# Minibinder variants against a cupin type-2 domain-containing protein

Target, a cupin type-2 domain-containing protein: MKMRRIVSAESKAGVVMQVSDVLDTDTADRVTNIWGFDKIPELPLTPDQVLGEYKRLGIFGPKGSVRVDLQVVPPEKAGATDLGALMAKIDFGTGGGMTQGEHGGSMHRTDTIDLAVVLKGEVDIAYPGEDGQVHTTTAKEGDFFVQNGAFHEFHNRSDDPCVILMFVLGAERKEA

Starting binder: VNFYFLNIMIYELGYSSKNKEEALKRLYKTLPALIDEKKEAEGADDKEAAEEIQYTIKLVEEIIKDLQ

The predicted pose of the binder on its target:
């Protein structure tokens, strides 16, 4: 099944609609950018401004930005791979509003508010509880969750991919 | 093992950069590290890890192609 993206624009003569294929749920990429802007634009948005060739954006933008992504969390498997050691060999650069946790390889937070719907499958959301232990909440197909920039880690302990529709809002973090 | 986070970080490395040349340099350096890790997973007979790392290798190659 393919997901379509339908985008409207205002011309002097009327409304223009563009329909594009975005995702095949059987062959989905791990990240598919659907839409976004770094600042809420001024209306009207004309065809020349918003219609055209698909351009991929990063997942995290500045304060006031929006990113709309489909993200796929693959089934997690037990294995010998030391992901922390692997990631330490890679220069990801700096910035982007991401902070990694002190205690986990992929425990992280971002300076974003993420509004998300599970479209397919399920994902376990691990987080550091107030008791100093890691707790887990499972989000399943049809569930809506809000990540208010808190530390978390995704685990898919099922046998099938989890597909998540994400609306990632760039936010500012107040210093403690 | 959480390959989701690795894939998110690779994607962000490629597409969040304002400097395409710097992103390309980092991606080209990343590729040998991923290839070596895939060989290590294969040597440990960890076929599923090897497949996940191969996906990440393909992702790096696609981003390189897209940025050039």
């Amino acid at each position: 099944m393919k997901m379509r993206r339908i985008v409207s624009a205002e011309s002097k003569a009327g409304v223009v609609m563009q329909v594009s294929d975005v995702l095949d749920t059987d062959t989905a990429d791990r990240v598919t950018n659907i839409w976004g802007f770094d600042k809420i634009p001024e209306l009207p948005l004309t065809p020349d401004q918003v219609l055209g060739e698909y351009k991929r954006l990063g997942i995290f933008g500045p304060k006031g930005s929006v990113r709309v992504d489909l993200q796929v969390v693959p089934p997690e498997k037990a294995g010998a791979t030391d992901l922390g050691a692997l990631m330490a060999k890679i220069d990801f650069g700096t910035g982007g509003g991401m902070t990694q946790g002190e205690h986990g390889g992929s425990m992280h937070r971002t300076d974003t508010i993420d509004l998300a719907v599970v479209l397919k499958g399920e994902v376990d959301i691990a987080y550091p509880g107030e008791d100093g232990q890691v707790h887990t909440t499972t989000a399943k197909e049809g569930d809506f969750f809000v990540q208010n920039g808190a530390f978390h880690e995704f685990h898919n302990r099922s046998d099938d991919p989890c597909v998540i529709l994400m609306f990632v809002l760039g936010a500012e973090r107040k210093e403690a | 093992v959480n390959f989701y986070f690795l894939n998110i970080m690779i994607y962000e490395l490629g597409y969040s950069s304002k400097n395409k040349e710097e992103a390309l340099k980092r991606l080209y350096k990343t590729l040998p590290a991923l290839i070596d890790e895939k060989k290590e997973a294969e040597g440990a007979d960890d076929k599923e890890a090897a497949e996940e790392i191969q996906y990440t290798i393909k992702l790096v190659e696609e981003i390189i192609k897209d940025l050039q």

All structures and binding effects were computed rather than measured.

## L13M

L13, in the binder's first helix, rested against target F92. With methionine there, the design was predicted to bind better than the starting sequence, and it became the running best. M13 touched the same ring, so its flexible, unbranched side chain may simply have fitted that surface more closely.

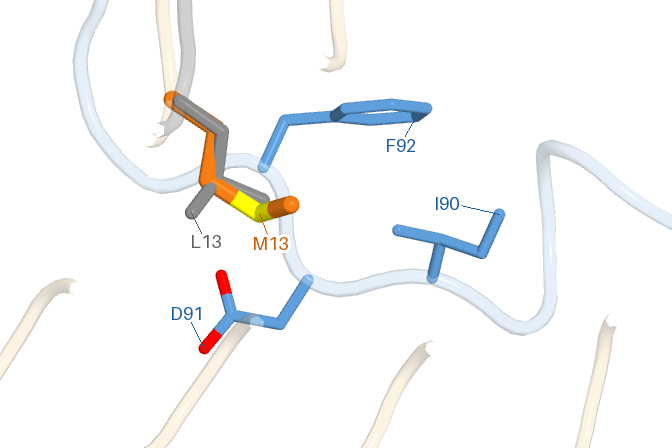
L13M near target I90, D91 and F92, with the old side chain gray, the new one orange and target residues blue. In every panel, a dashed line is a polar contact in that particular model; the text goes by what most predictions agree on, which may be fewer bonds.

## L6M/E12L/T30W

Binder L6 touched target M87, and binder T30 touched target I90. Binder E12 lay along target G58, I59 and F60, hydrogen-bonding to the backbone of the last two. The computed effect on binding was strongly negative, and the mutations were dropped. No reliable pose emerged. Leucine cannot make the glutamate's hydrogen bonds, a plausible cost, although the other mutations may have contributed.

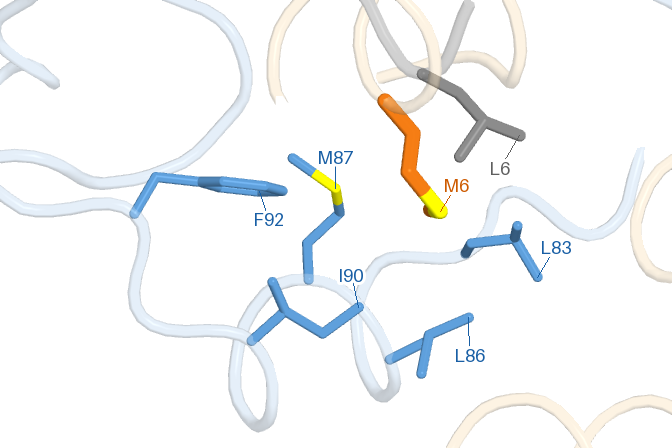
L6M among target L83, L86, M87, I90 and F92.

## V1M/Y11H/Y15F

Binder V1 contacted target L83, G84, M87 and G105. Binder Y11 covered target V31, G58 and I59 and hydrogen-bonded to the L57 backbone, while binder Y15 leaned on target R56. In the prediction, this design came out far behind the running best and was set aside. Its placement was uncertain. Histidine may have been too short to replace Y11, but that mutation was not tested alone.

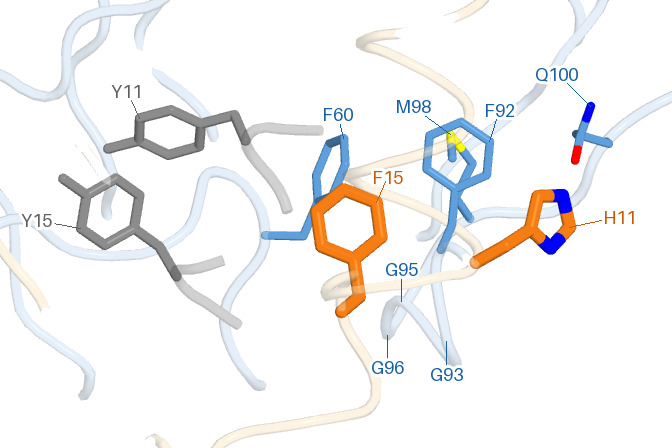
Y11H and Y15F overlaid on the earlier pose, with target F60, F92, M98 and Q100.

## N7F

N7, in the binder's first helix, sat against target R30. The phenylalanine design fell far short of the running best in predicted binding and was discarded. It could not be positioned with confidence, so the cause is conjecture: a bulky ring may not fit where a small polar amide met the arginine.

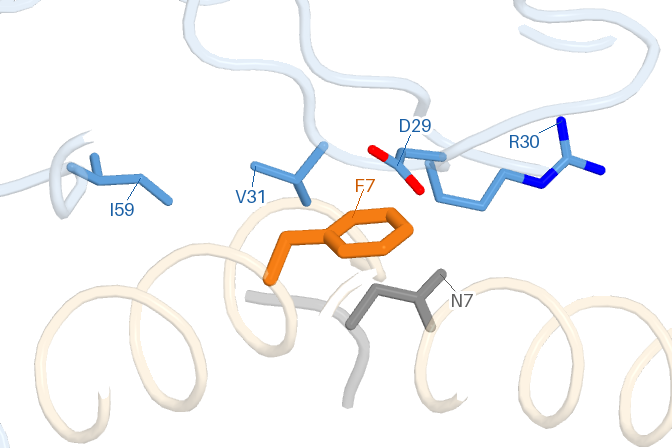
N7F overlaid on the earlier pose, near target D29, R30, V31 and I59.

## E48A/E62N

In the binder's third helix, E48 touched target K77, while E62 had no consistent partner. The pair counted as a predicted gain for binding and was carried forward. A48 still met target K77, and N62 hydrogen-bonded to target D29. A neutral amide probably suited that aspartate better than another carboxylate, although the contributions of the two mutations were not separated.

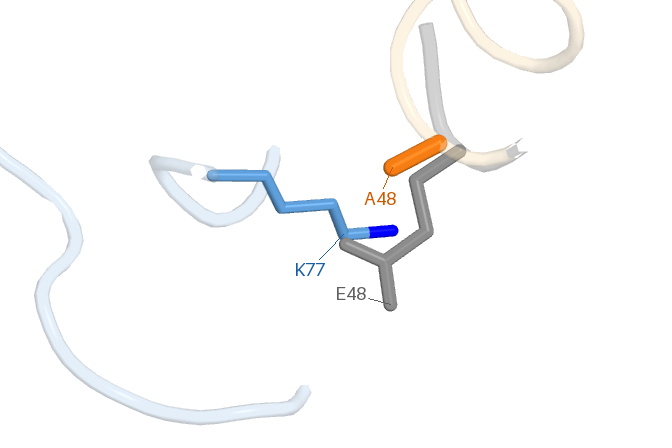
E48A beside target K77.

## V1L/E12V

Binder V1 lay against target L83, M87 and G105, and binder E12 held the backbone of target I59 and F60. The design performed far worse than the running best in the calculation and was not kept. No dependable binding mode was found. Valine lacks hydrogen-bonding groups on its side chain and favors helices less than glutamate does, either of which could have mattered, as could V1L.

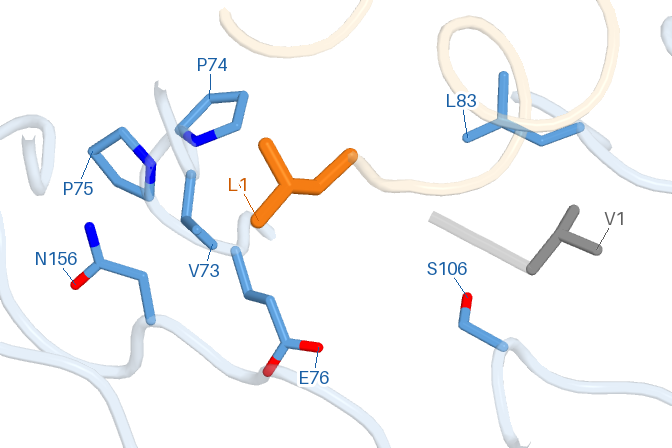
V1L overlaid on the earlier pose, near target P74, E76, L83 and S106.

## M9I/E52K

Binder M9 contacted target M87 and F92, while binder E52 formed a salt bridge with target R30 and touched P74. The computed outcome was strongly negative for binding, leaving the running best unchanged. I9 reached only target F92, and K52 exchanged the salt bridge for a hydrogen bond to the target P75 backbone. Binder E12 also lost its bond to target F60. Charge reversal near an arginine and reduced reach at position 9 were both plausible causes.

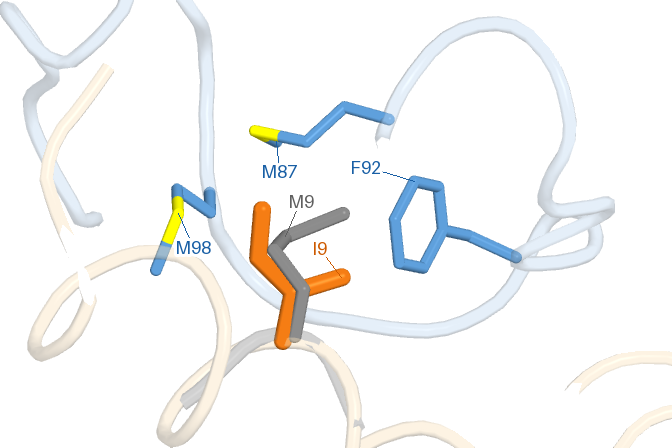
M9I with target M87, F92 and M98.

## N2D

Binder N2, just before the first helix, hydrogen-bonded to target S106 and the F154 backbone. Aspartate came out about level with the running best in predicted binding and was not adopted. D2 kept the bonds to target S106 but lost the one to F154, consistent with a carboxylate's inability to donate. New contacts elsewhere, including binder M9 against target M98, may have compensated.

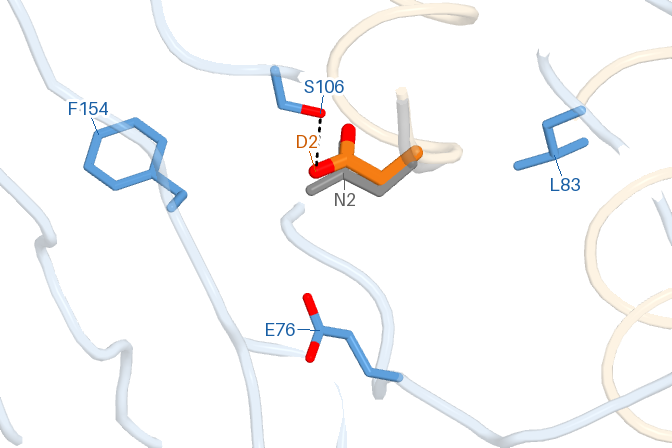
N2D with target E76, L83, S106 and F154.

## V1S/E37A

Binder V1 touched target L83, M87 and G105, and E37, in the binder's second helix, touched target T81 and L86. The design was predicted to outperform the running best and replaced it. S1 stayed against target L83, made a main-chain hydrogen bond with K77 and bonded to the T81 backbone. A37 retained target L86, and binder D46 also gained a bond to the T81 backbone. Together, the smaller side chains may have let this target loop settle closer.

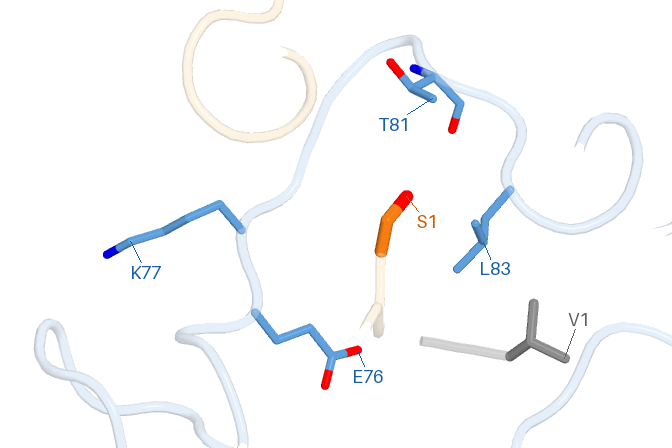
V1S near target E76, K77, T81 and L83, with the old binder overlaid on the new pose.

## L59H

L59, in the binder's third helix, only grazed target V31. Histidine counted as a heavy predicted loss for binding, so leucine stayed. The modelled complex was too uncertain to interpret, and so slight a contact does not explain the result. The leucine may instead have supported the binder's own fold.

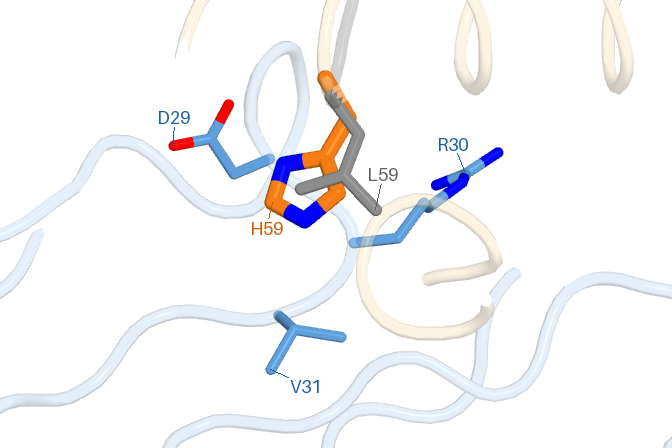
L59H overlaid on the earlier pose, beside target D29, R30 and V31.

## L6A/E12F/E52Q

Binder L6 rested on target M87 and F92, binder E12 bonded to the target backbone at I59 and F60, and binder E52 paired with target R30. The design was predicted to perform far worse than the running best and was rejected. It yielded no trustworthy pose. Hydrophobic bulk, hydrogen-bond acceptors and a charge were removed together, so the blame could not be apportioned.

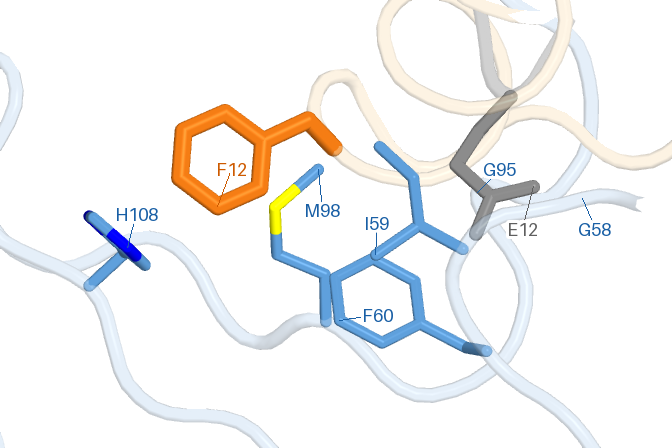
E12F overlaid on the earlier pose, near target G58, I59, F60 and M98.

## L6F/I8W/Y11A

Binder L6 met target M87 and F92, and binder I8 met target I59, Q71 and M98. Binder Y11 spanned target V31, G58 and I59 and bonded to the L57 backbone. The computed effect was sharply negative, and none of the mutations was retained.

F6 and W8 each touched more target residues than their predecessors, but A11 merely brushed target I59, and binder S1 lost its contacts with target T81 and L83. Removing the tyrosine may have outweighed the added packing, or the larger rings may have displaced neighboring contacts.

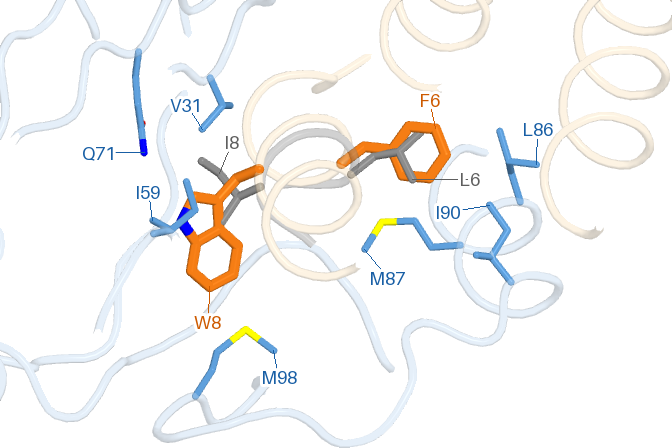
I8W and L6F with target V31, I59, Q71, L86, M87, I90 and M98.

## M13Y

Binder M13 lay on target F92. Tyrosine came out behind the running best in predicted binding, so methionine remained. Y13 still touched F92, but neighboring binder E12 lost its packing against target G58 and I59. The rigid ring probably adapted less well, consistent with flexible methionine also ranking above branched leucine.

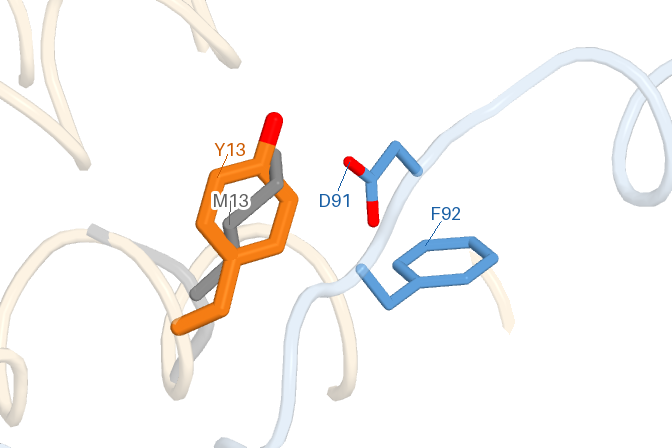
M13Y beside target D91 and F92.

## Y55L

Y55, in the binder's third helix, leaned against target R30. The leucine design roughly matched the running best in computed binding and was not carried forward. L55 preserved the contact, and binder K58 gained a hydrogen bond to the target T27 backbone. The aromatic ring therefore appeared dispensable.

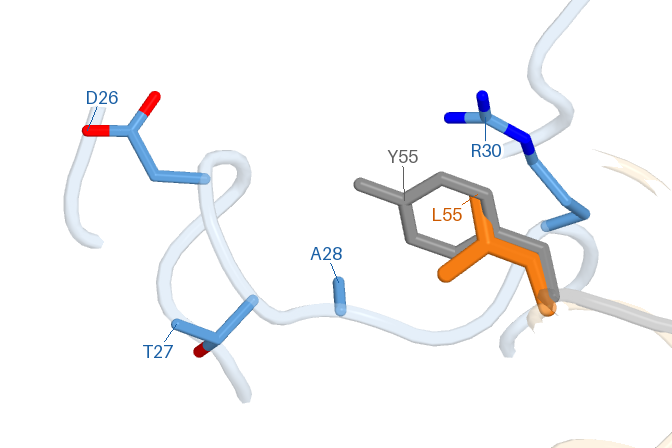
Y55L with target D26, T27, A28 and R30.

## E12Q/Y15K

Binder E12 hydrogen-bonded to the backbone of target I59 and F60, while binder Y15 covered target R56 and L57. The pair amounted to a large predicted loss for binding and was dropped. No convincing pose was obtained. Neutral glutamine may have held the backbone less well than a carboxylate, and lysine may have been repelled by target R56, but neither effect was isolated.

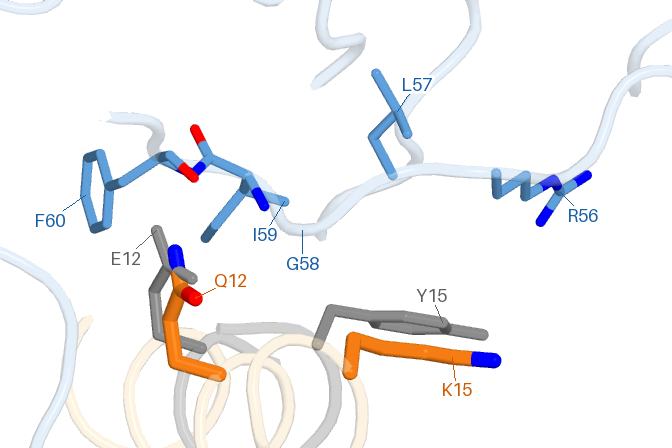
E12Q and Y15K with target R56, L57, G58, I59 and F60.

## S16G/A33I/Y55E

Binder S16 had no lasting target contact, binder A33 skimmed target L86, and binder Y55 rested on target R30. The design performed better than the running best in the prediction and took its place.

G16 lightly touched target G58, I33 reached target K89, and E55 stayed against target R30, where its negative charge may have helped, although it showed no salt bridge. Binder Y15 gained a main-chain hydrogen bond with target G58, perhaps permitted by the flexible glycine beside it. Any of the three mutations could have supplied the gain.

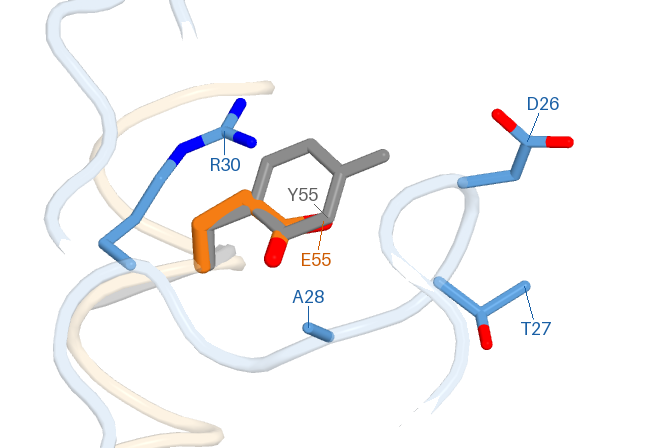
Y55E with target D26, T27, A28 and R30.

## V1S/L13M/S16G/A33I/E37A/E48A/Y55E/E62N

The best design overall carried these eight mutations. It ranked far above the starting binder in predicted binding, and its interface was modelled with confidence.

Final binder: SNFYFLNIMIYEMGYGSKNKEEALKRLYKTLPILIDAKKEAEGADDKAAAEEIQETIKLVENIIKDLQ

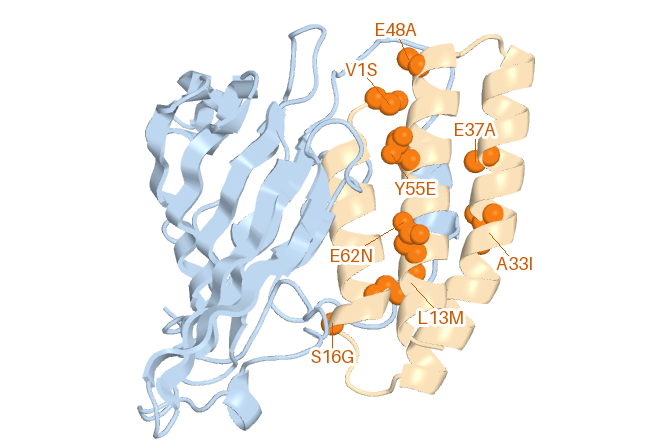
The whole final complex, with the target pale blue, the binder pale orange and side chains that differ from the start as orange spheres.

## What the predictions favor

The binder's first helix carried most of the modelled interface. Aromatic Y4 met target Q71, V73 and F154, while hydrophobic F5, L6, I8, M9, I10 and M13 covered a surface including target I59, M87, F92 and M98. Single mutations favored methionine over leucine or tyrosine at position 13, and asparagine over phenylalanine at 7. Binder Y11, E12 and Y15 held the target loop from R56 to F60. Every design that replaced any of them fared far worse, always with several mutations at once, so the two tyrosines and the glutamate are the safer choices.

Around this core, the predictions favored small binder residues at 1, 16, 37 and 48, isoleucine at 33, an acid at 52 facing target R30, and a neutral amide at 62 facing target D29, all on evidence from combined mutations. Binder position 2 tolerated aspartate, and 55 needed no ring.

The predictions argued against extra aromatic bulk on the first helix, histidine in place of binder L59 and, less certainly, lysine facing target R30 or R56. A side chain that touched more of the target did not necessarily improve predicted binding.